# Designing a nanobody against a Flavobacterium DUF892 family protein

The target is a DUF892 family protein from Flavobacterium sp., or possibly one domain of it: MIIKNHIIENINRDKSDNDCSFFIEELLSIYNSEKKLNLSLPVMILNAKTPKIANGLIKHLKFTQEHLLRLETLFSSLNEPIKN

The starting nanobody, numbered sequentially along its chain: QVQLVESGGGSVQAGGSLRLSCAASGSISGIKMFGWFRQAPGKEREGVAALFPYFGFTYYADSVKGRFTVSLDNAKNTVYLQMNSLKPEDTALYYCAALDGDDDDDDDGSDKEYWGQGTQVTVSA

This is the structural model for those sequences.
Amino acid sequence: MIIKNHIIENINRDKSDNDCSFFIEELLSIYNSEKKLNLSLPVMILNAKTPKIANGLIKHLKFTQEHLLRLETLFSSLNEPIKN
Amino acid sequence: QVQLVESGGGSVQAGGSLRLSCAASGSISGIKMFGWFRQAPGKEREGVAALFPYFGFTYYADSVKGRFTVSLDNAKNTVYLQMNSLKPEDTALYYCAALDGDDDDDDDGSDKEYWGQGTQVTVSA
């Protein structure tokens, strides 16, 4: 019990440090870039000149969607209170 | 192979609604995108809506967003375009397209597109 609580308290302290803040800002910057790409990729797909180009862009859209989901899940977990 | 047959076009007054259907024959399990395109006389063909079955994502061109809805009925192998609040500017020949392919990036002919014959939509003022 006490050892587990001490480890959890250290994790929380690390999340509030300046290094944790820089890490979160970098993740937010990546998230914003992926959001912009998510908006532009469907237009590029519809305007693609060949099926090969269109399929390559769809693969990229798939990864963009997966990255956005992972980041949104991470941000949601950072806002929840930590409990034992 | 996939064959696409559009239906549901016609003439309607401005403000009206039409529902286009795109029946797909054959297996659609490999289709990465269903798209709706339109071409007005003297203009280039433009994409108006797309549906990506893998992740359930839909896209709409700004000119139709909020008025058009694309959907897929897997049981009927049919893609629909519900068109509401139609304007004379929506007058065009509407095409359904399907994009098939694998996930590799070589050009071995596995990336294929299929097109329907088109269905006419005419919106009078």
């Amino acid at each position: 019990m006490i050892i587990k609580n001490h480890i959890i308290e250290n994790i929380n302290r690390d999340k509030s440090d300046n290094d944790c803040s820089f890490f979160i800002e970098e993740l937010l910057s990546i998230y914003n870039s992926e959001k912009k790409l998510n908006l532009s990729l469907p237009v590029m797909i519809l305007n693609a000149k060949t099926p090969k180009i269109a399929n390559g862009l769809i693969k990229h859209l798939k990864f963009t969607q997966e990255h956005l989901l992972r980041l949104e899940t991470l941000f949601s977990s950072l806002n929840e209170p930590i409990k034992n | 192979q996939v064959q696409l047959v559009e239906s549901g076009g016609g003439s309607v007054q401005a403000g009206g609604s039409l529902r286009l259907s795109c029946a797909a024959s054959g297996s659609i399990s490999g289709i990465k995108m269903f798209g709706w395109f339109r071409q007005a006389p003297g203009k280039e063909r433009e994409g108006v809506a797309a549906l990506f079955p893998y992740f359930g994502f839909t896209y709409y061109a700004d000119s139709v967003k909020g008025r058009f809805t694309v959907s897929l009925d897997n049981a009927k192998n049919t893609v629909y375009l519900q068109m509401n609040s139609l304007k004379p500017e929506d007058t065009a020949l509407y095409y359904c397209a399907a994009l098939d392919g694998d996930d590799d990036d070589d050009d071995d002919g596995s990336d294929k597109e299929y097109w329907g014959q088109g269905t006419q939509v005419t919106v009078s003022a």

All structures and outcomes here are computed predictions, and none has been tested by experiment.

## Round 1: Position 99

What happens if we change the binder's leucine 99 to valine? Predicted affinity decreases sharply. In the starting design, our template, this CDR3 leucine rests against the target's Pro51, Ala54 and Asn55, but the valine variant cannot be placed reliably on the target. Valine is shorter and branches nearer the backbone, so it may fail to reach that surface.

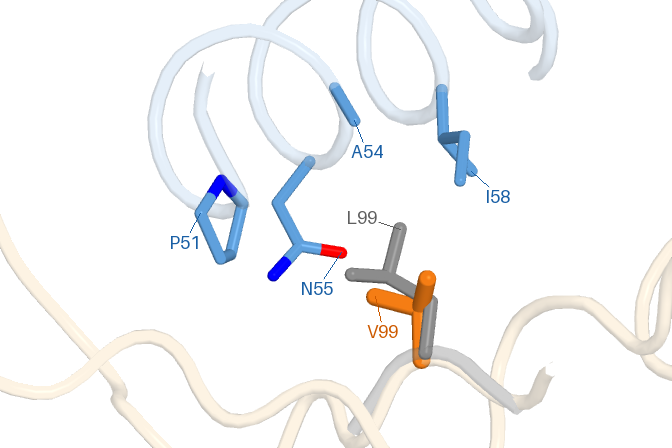
Leucine 99 to valine, overlaid on the template's pose, with the old side chain gray, the new one orange and target Pro51, Ala54, Asn55 and Ile58 blue. Each close-up shows one of several predicted models, with close polar atoms joined by dashes; the text counts only contacts that most of the models share.

## Round 2: Position 52

How does the binder fare with phenylalanine 52 to histidine, in CDR2? It comes out far behind in the prediction. Phenylalanine contacts a hydrophobic cluster on the target, Ile45, Ile58 and Leu61, whereas histidine yields no dependable complex. Its polar ring probably gives up water here without finding hydrogen-bond partners in return.

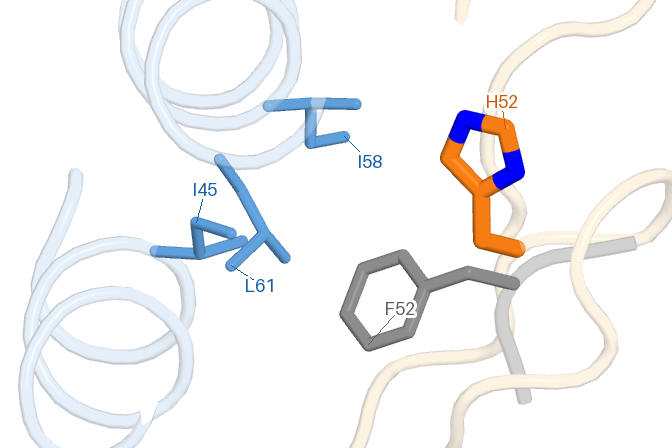
Phenylalanine 52 to histidine beside target Ile45, Ile58 and Leu61.

## Round 3: Position 32

And in CDR1, what does lysine 32 to histidine do? This replacement is expected to hurt. Both side chains touch the target's Ile58, but the binder's Asp111 loses its packing against target Asn55. A flexible lysine may fit here more easily than a rigid ring, though the contacts do not show why Asp111 is affected.

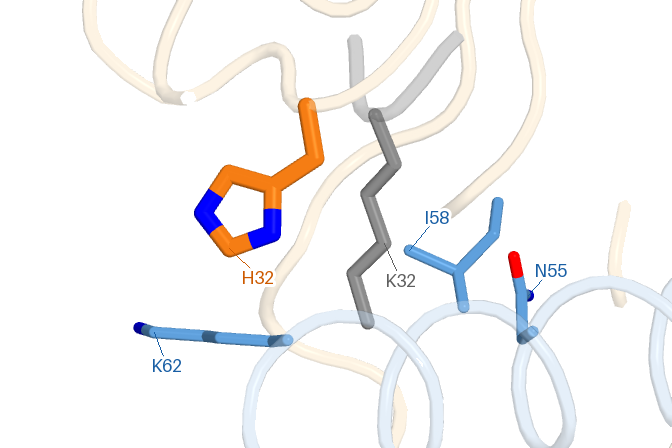
Lysine 32 to histidine near target Asn55, Ile58 and Lys62.

## Round 4: Position 99

Suppose we change leucine 99 to asparagine? The result is a much poorer predicted binder. Leucine's contacts with target Pro51, Ala54 and Asn55 give way to an uncertain binding arrangement. Asparagine branches like leucine but is polar, so together with valine it suggests that this position needs both reach and hydrophobicity.

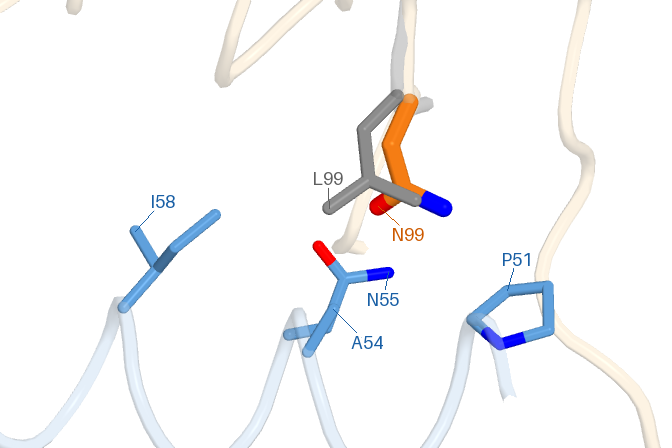
Leucine 99 to asparagine, overlaid on the template's pose, near target Pro51, Ala54, Asn55 and Ile58.

## Round 5: Position 55

What follows from adding a hydroxyl in CDR2, phenylalanine 55 to tyrosine? The replacement is predicted to be deleterious. Phenylalanine lies against target Leu61, Lys62 and Gln65, while tyrosine keeps only Lys62 and picks up Ile58.

The binder's Met33 gains target Ile45, but its Phe52 loses Leu61 and its Tyr54 loses Lys62. Accommodating the hydroxyl seems to shift the ring and disturb its neighbors.

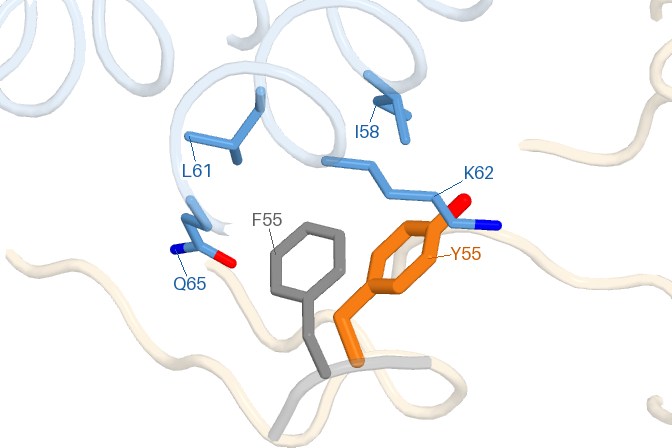
Phenylalanine 55 to tyrosine among target Ile58, Leu61, Lys62 and Gln65.

## Round 6: Position 52

What about phenylalanine 52 to leucine? Predicted affinity falls steeply. The ring touched target Ile45, Ile58 and Leu61, and with leucine no convincing complex emerges. Hydrophobicity alone appears insufficient: a smaller, branched side chain may leave gaps that the flat ring fills.

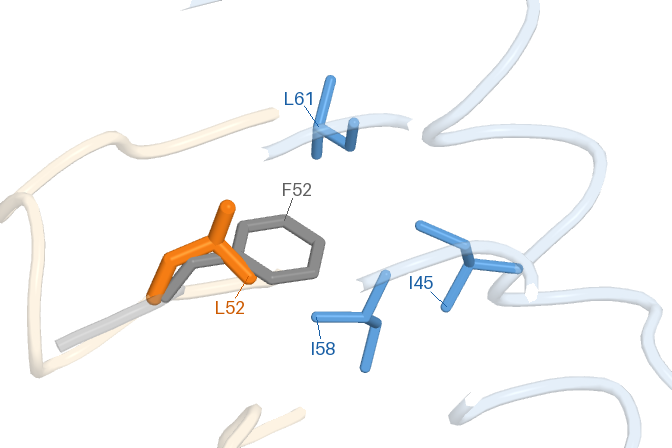
Leucine replacing phenylalanine 52, overlaid on the template's pose, with target Ile45, Ile58 and Leu61.

## Round 7: Position 111

In CDR3, what is the effect of aspartate 111 to tyrosine? It is expected to hurt badly. Aspartate nestles against target Pro51, Lys52 and Asn55 and hydrogen-bonds to Asn55, while the tyrosine variant has no trustworthy placement. A small acid plausibly suits this polar spot beside a lysine better than a bulky, neutral ring.

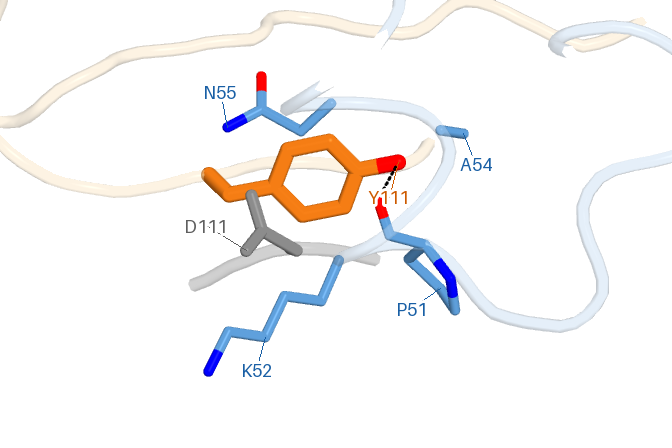
Aspartate 111 to tyrosine near target Pro51, Lys52, Ala54 and Asn55.

## Round 8: Position 33

Where does methionine 33 to tyrosine leave the binder? Far behind the template in the prediction. This CDR1 methionine touches the target's Leu46, and with tyrosine the docking becomes uncertain. Methionine can bend to fit a hydrophobic surface, whereas a rigid ring with a polar tip may crowd it.

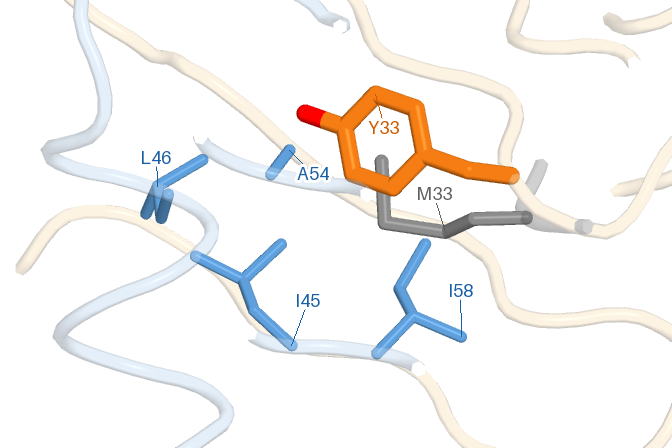
Methionine 33 to tyrosine near target Ile45, Leu46, Ala54 and Ile58.

## Round 9: Position 100

How does aspartate 100 to valine play out? It is predicted to be strongly deleterious. Asp100 hydrogen-bonds to target Asn55 through its backbone, and the valine variant cannot be positioned with confidence. Since valine has the same backbone atoms, that bond alone does not explain the result. Perhaps aspartate helps shape CDR3.

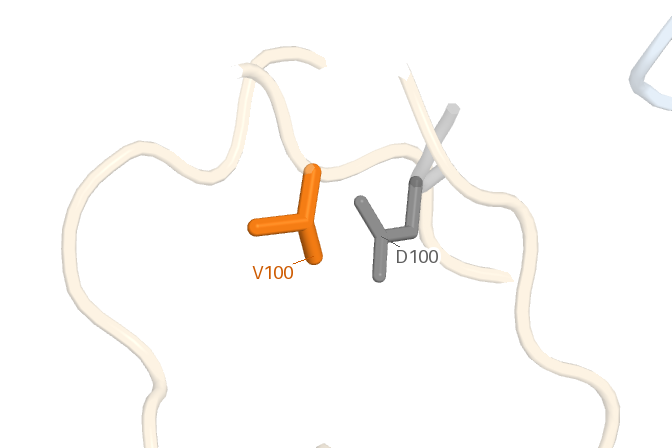
Aspartate 100 to valine, with no target residue near enough to be drawn.

## Round 10: Position 52

What would you expect from phenylalanine 52 to tryptophan? This is a far poorer predicted binder. The fit against target Ile45, Ile58 and Leu61 is replaced by an unresolved binding mode, possibly because the double ring is too large. Histidine, leucine and tryptophan together suggest a site selective for size, shape and nonpolar character.

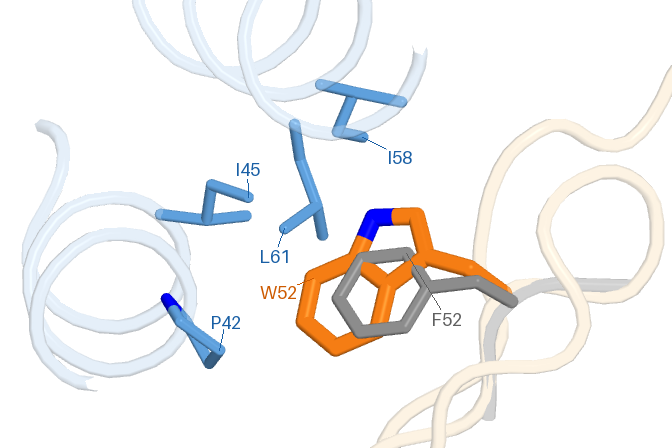
Phenylalanine 52 to tryptophan, overlaid on the template's pose, with target Pro42, Ile45, Ile58 and Leu61.

## Round 11: Position 55

And phenylalanine 55 to tryptophan? Predicted affinity decreases greatly. Phenylalanine fits against target Leu61, Lys62 and Gln65, but tryptophan gives no reliable arrangement. Like tyrosine, it adds bulk and a polar group, and this part of the helix seems to have little tolerance for such additions.

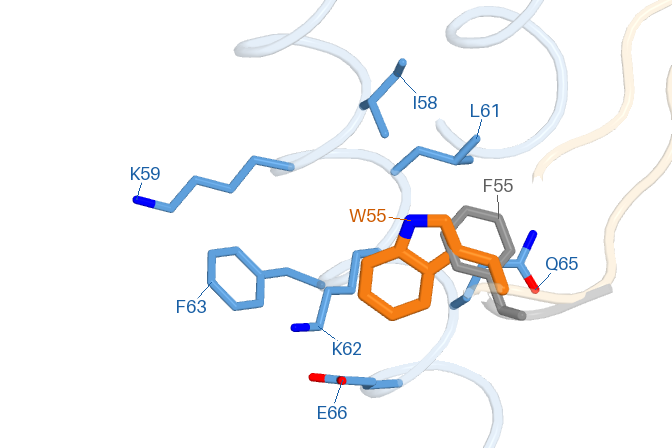
Phenylalanine 55 to tryptophan, overlaid on the template's pose, along target residues including Leu61, Lys62 and Gln65.

## Round 12: Position 59

What does removing a hydroxyl do, with tyrosine 59 to phenylalanine? The variant lands far behind in the prediction. This CDR2 tyrosine covers target Pro42, Val43 and Leu46, yet with phenylalanine the complex is poorly defined. The hydroxyl makes no identified hydrogen bond to the target, so the contacts leave the loss unexplained.

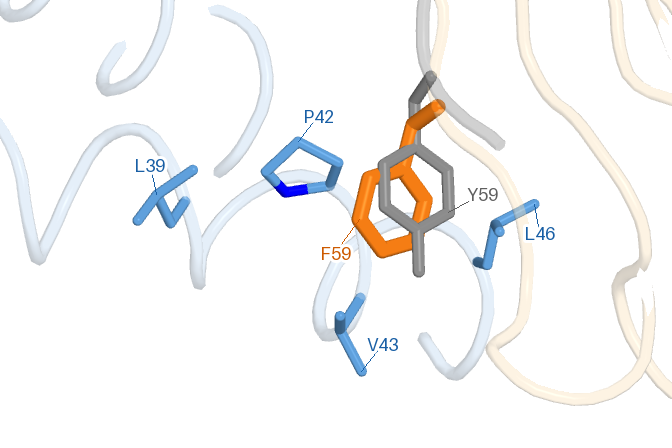
Tyrosine 59 to phenylalanine near target Leu39, Pro42, Val43 and Leu46.

## Round 13: Position 113

What happens with glutamate 113 to methionine, in CDR3? Predicted affinity increases, and this variant becomes the template. Glutamate lay against the target's Pro51, which methionine only grazes. Meanwhile the binder's Phe52 trades target Leu61 for Pro42.

Closer packing at position 113 is therefore not the explanation. Removing a charge beside a nonpolar proline may be what helps.

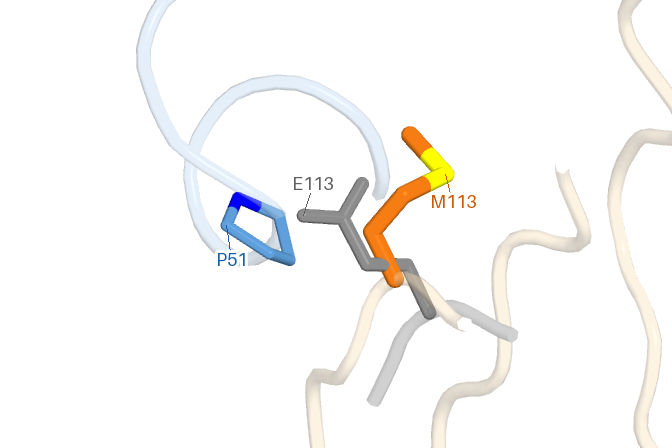
Glutamate 113 to methionine beside target Pro51.

## Round 14: Position 112

One residue away, what does lysine 112 to leucine do? It is predicted to be roughly neutral, so the template keeps lysine. Both side chains merely brush target Pro51, and the position is probably too peripheral for this change of chemistry to matter much.

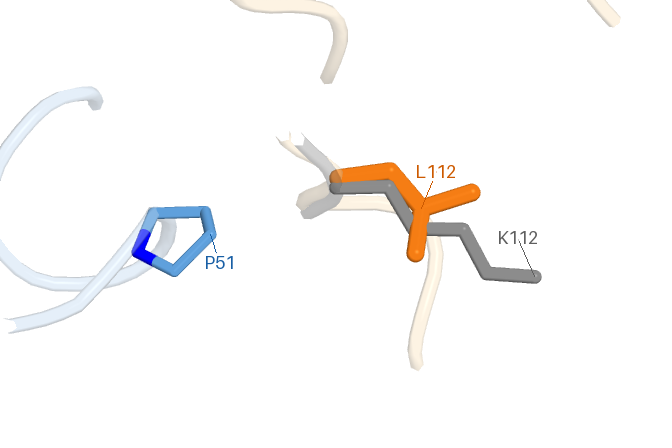
Lysine 112 to leucine beside target Pro51.

## Round 15: Position 54

Back in CDR2, how does tyrosine 54 to glutamine fare? It comes out ahead in the prediction and joins Met113 in the template. Tyrosine leaned on target Lys62, while glutamine makes no lasting contact with the target.

Elsewhere, the binder's Met33 gains target Ile45, its Phe57 gains Gln65, and its Phe52 returns from Pro42 to Leu61. Removing a bulky ring may let these neighbors settle more closely.

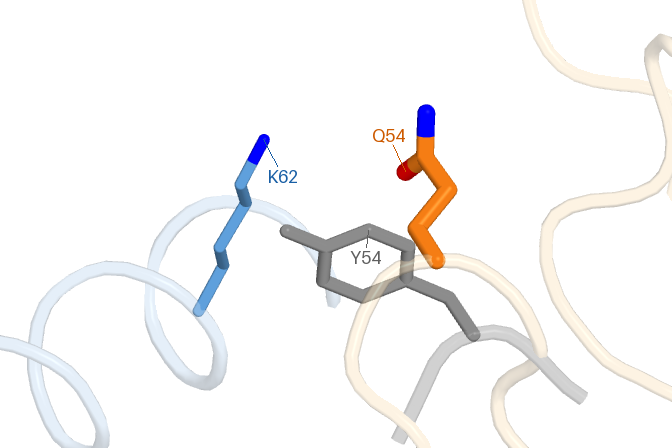
Tyrosine 54 to glutamine near target Lys62.

## Round 16: Position 103

What comes of aspartate 103 to serine, in CDR3? Predicted affinity is about unchanged, and the template keeps aspartate. Aspartate skims target Lys59, and serine skims both Asn55 and Lys59. The binder's Asp102 loses its backbone hydrogen bonds to those two residues, which suggests that these bonds are dispensable or that their loss is offset.

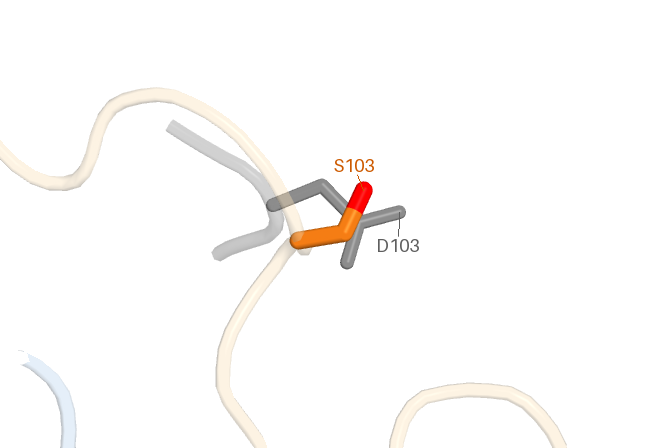
Aspartate 103 to serine, with no target residue within drawing range.

## The resulting design

The best design carries glutamate 113 to methionine and tyrosine 54 to glutamine. It is a much better predicted binder than the start, although confidence in its modelled interface is only moderate.

Its sequence is: QVQLVESGGGSVQAGGSLRLSCAASGSISGIKMFGWFRQAPGKEREGVAALFPQFGFTYYADSVKGRFTVSLDNAKNTVYLQMNSLKPEDTALYYCAALDGDDDDDDDGSDKMYWGQGTQVTVSA

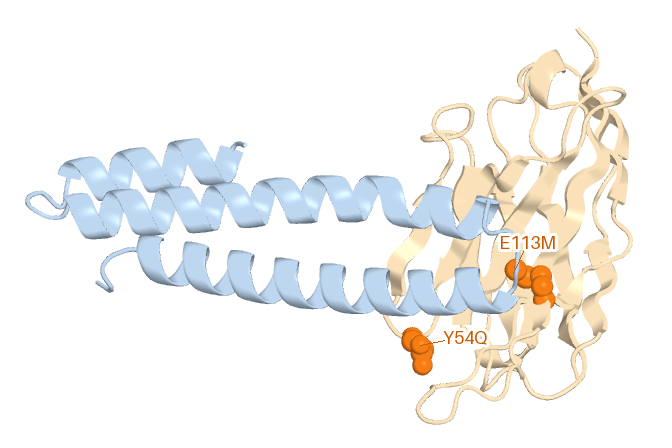
The whole complex, with the target pale blue, the binder pale orange and the side chains that differ from the start as orange spheres.

## What this target wants

The predictions favor closely fitted hydrophobic side chains on the target's helical face. The binder's Phe52 covers target Ile45, Ile58 and Leu61, its Phe55 spans Ile58 to Gln65, and its Tyr59 covers Pro42, Val43 and Leu46. Flexible Met33 meets target Ile45 and Leu46, while Leu99 reaches Pro51, Ala54 and Asn55. Binder Phe37 and Phe57 also make contact but were not varied.

On the polar side, the predictions favor binder Asp111, hydrogen-bonded to target Asn55, along with aspartate at 100 and lysine at 32. Binder Asp107, also unvaried, forms a salt bridge with target Lys52.

The changes to avoid are those that alter size or polarity at these closely fitted positions, where even one hydroxyl is expected to matter. The predicted gains lie at the margins, with uncharged methionine at binder position 113 and the less bulky glutamine at 54, each of which touches the target less than the residue it replaces.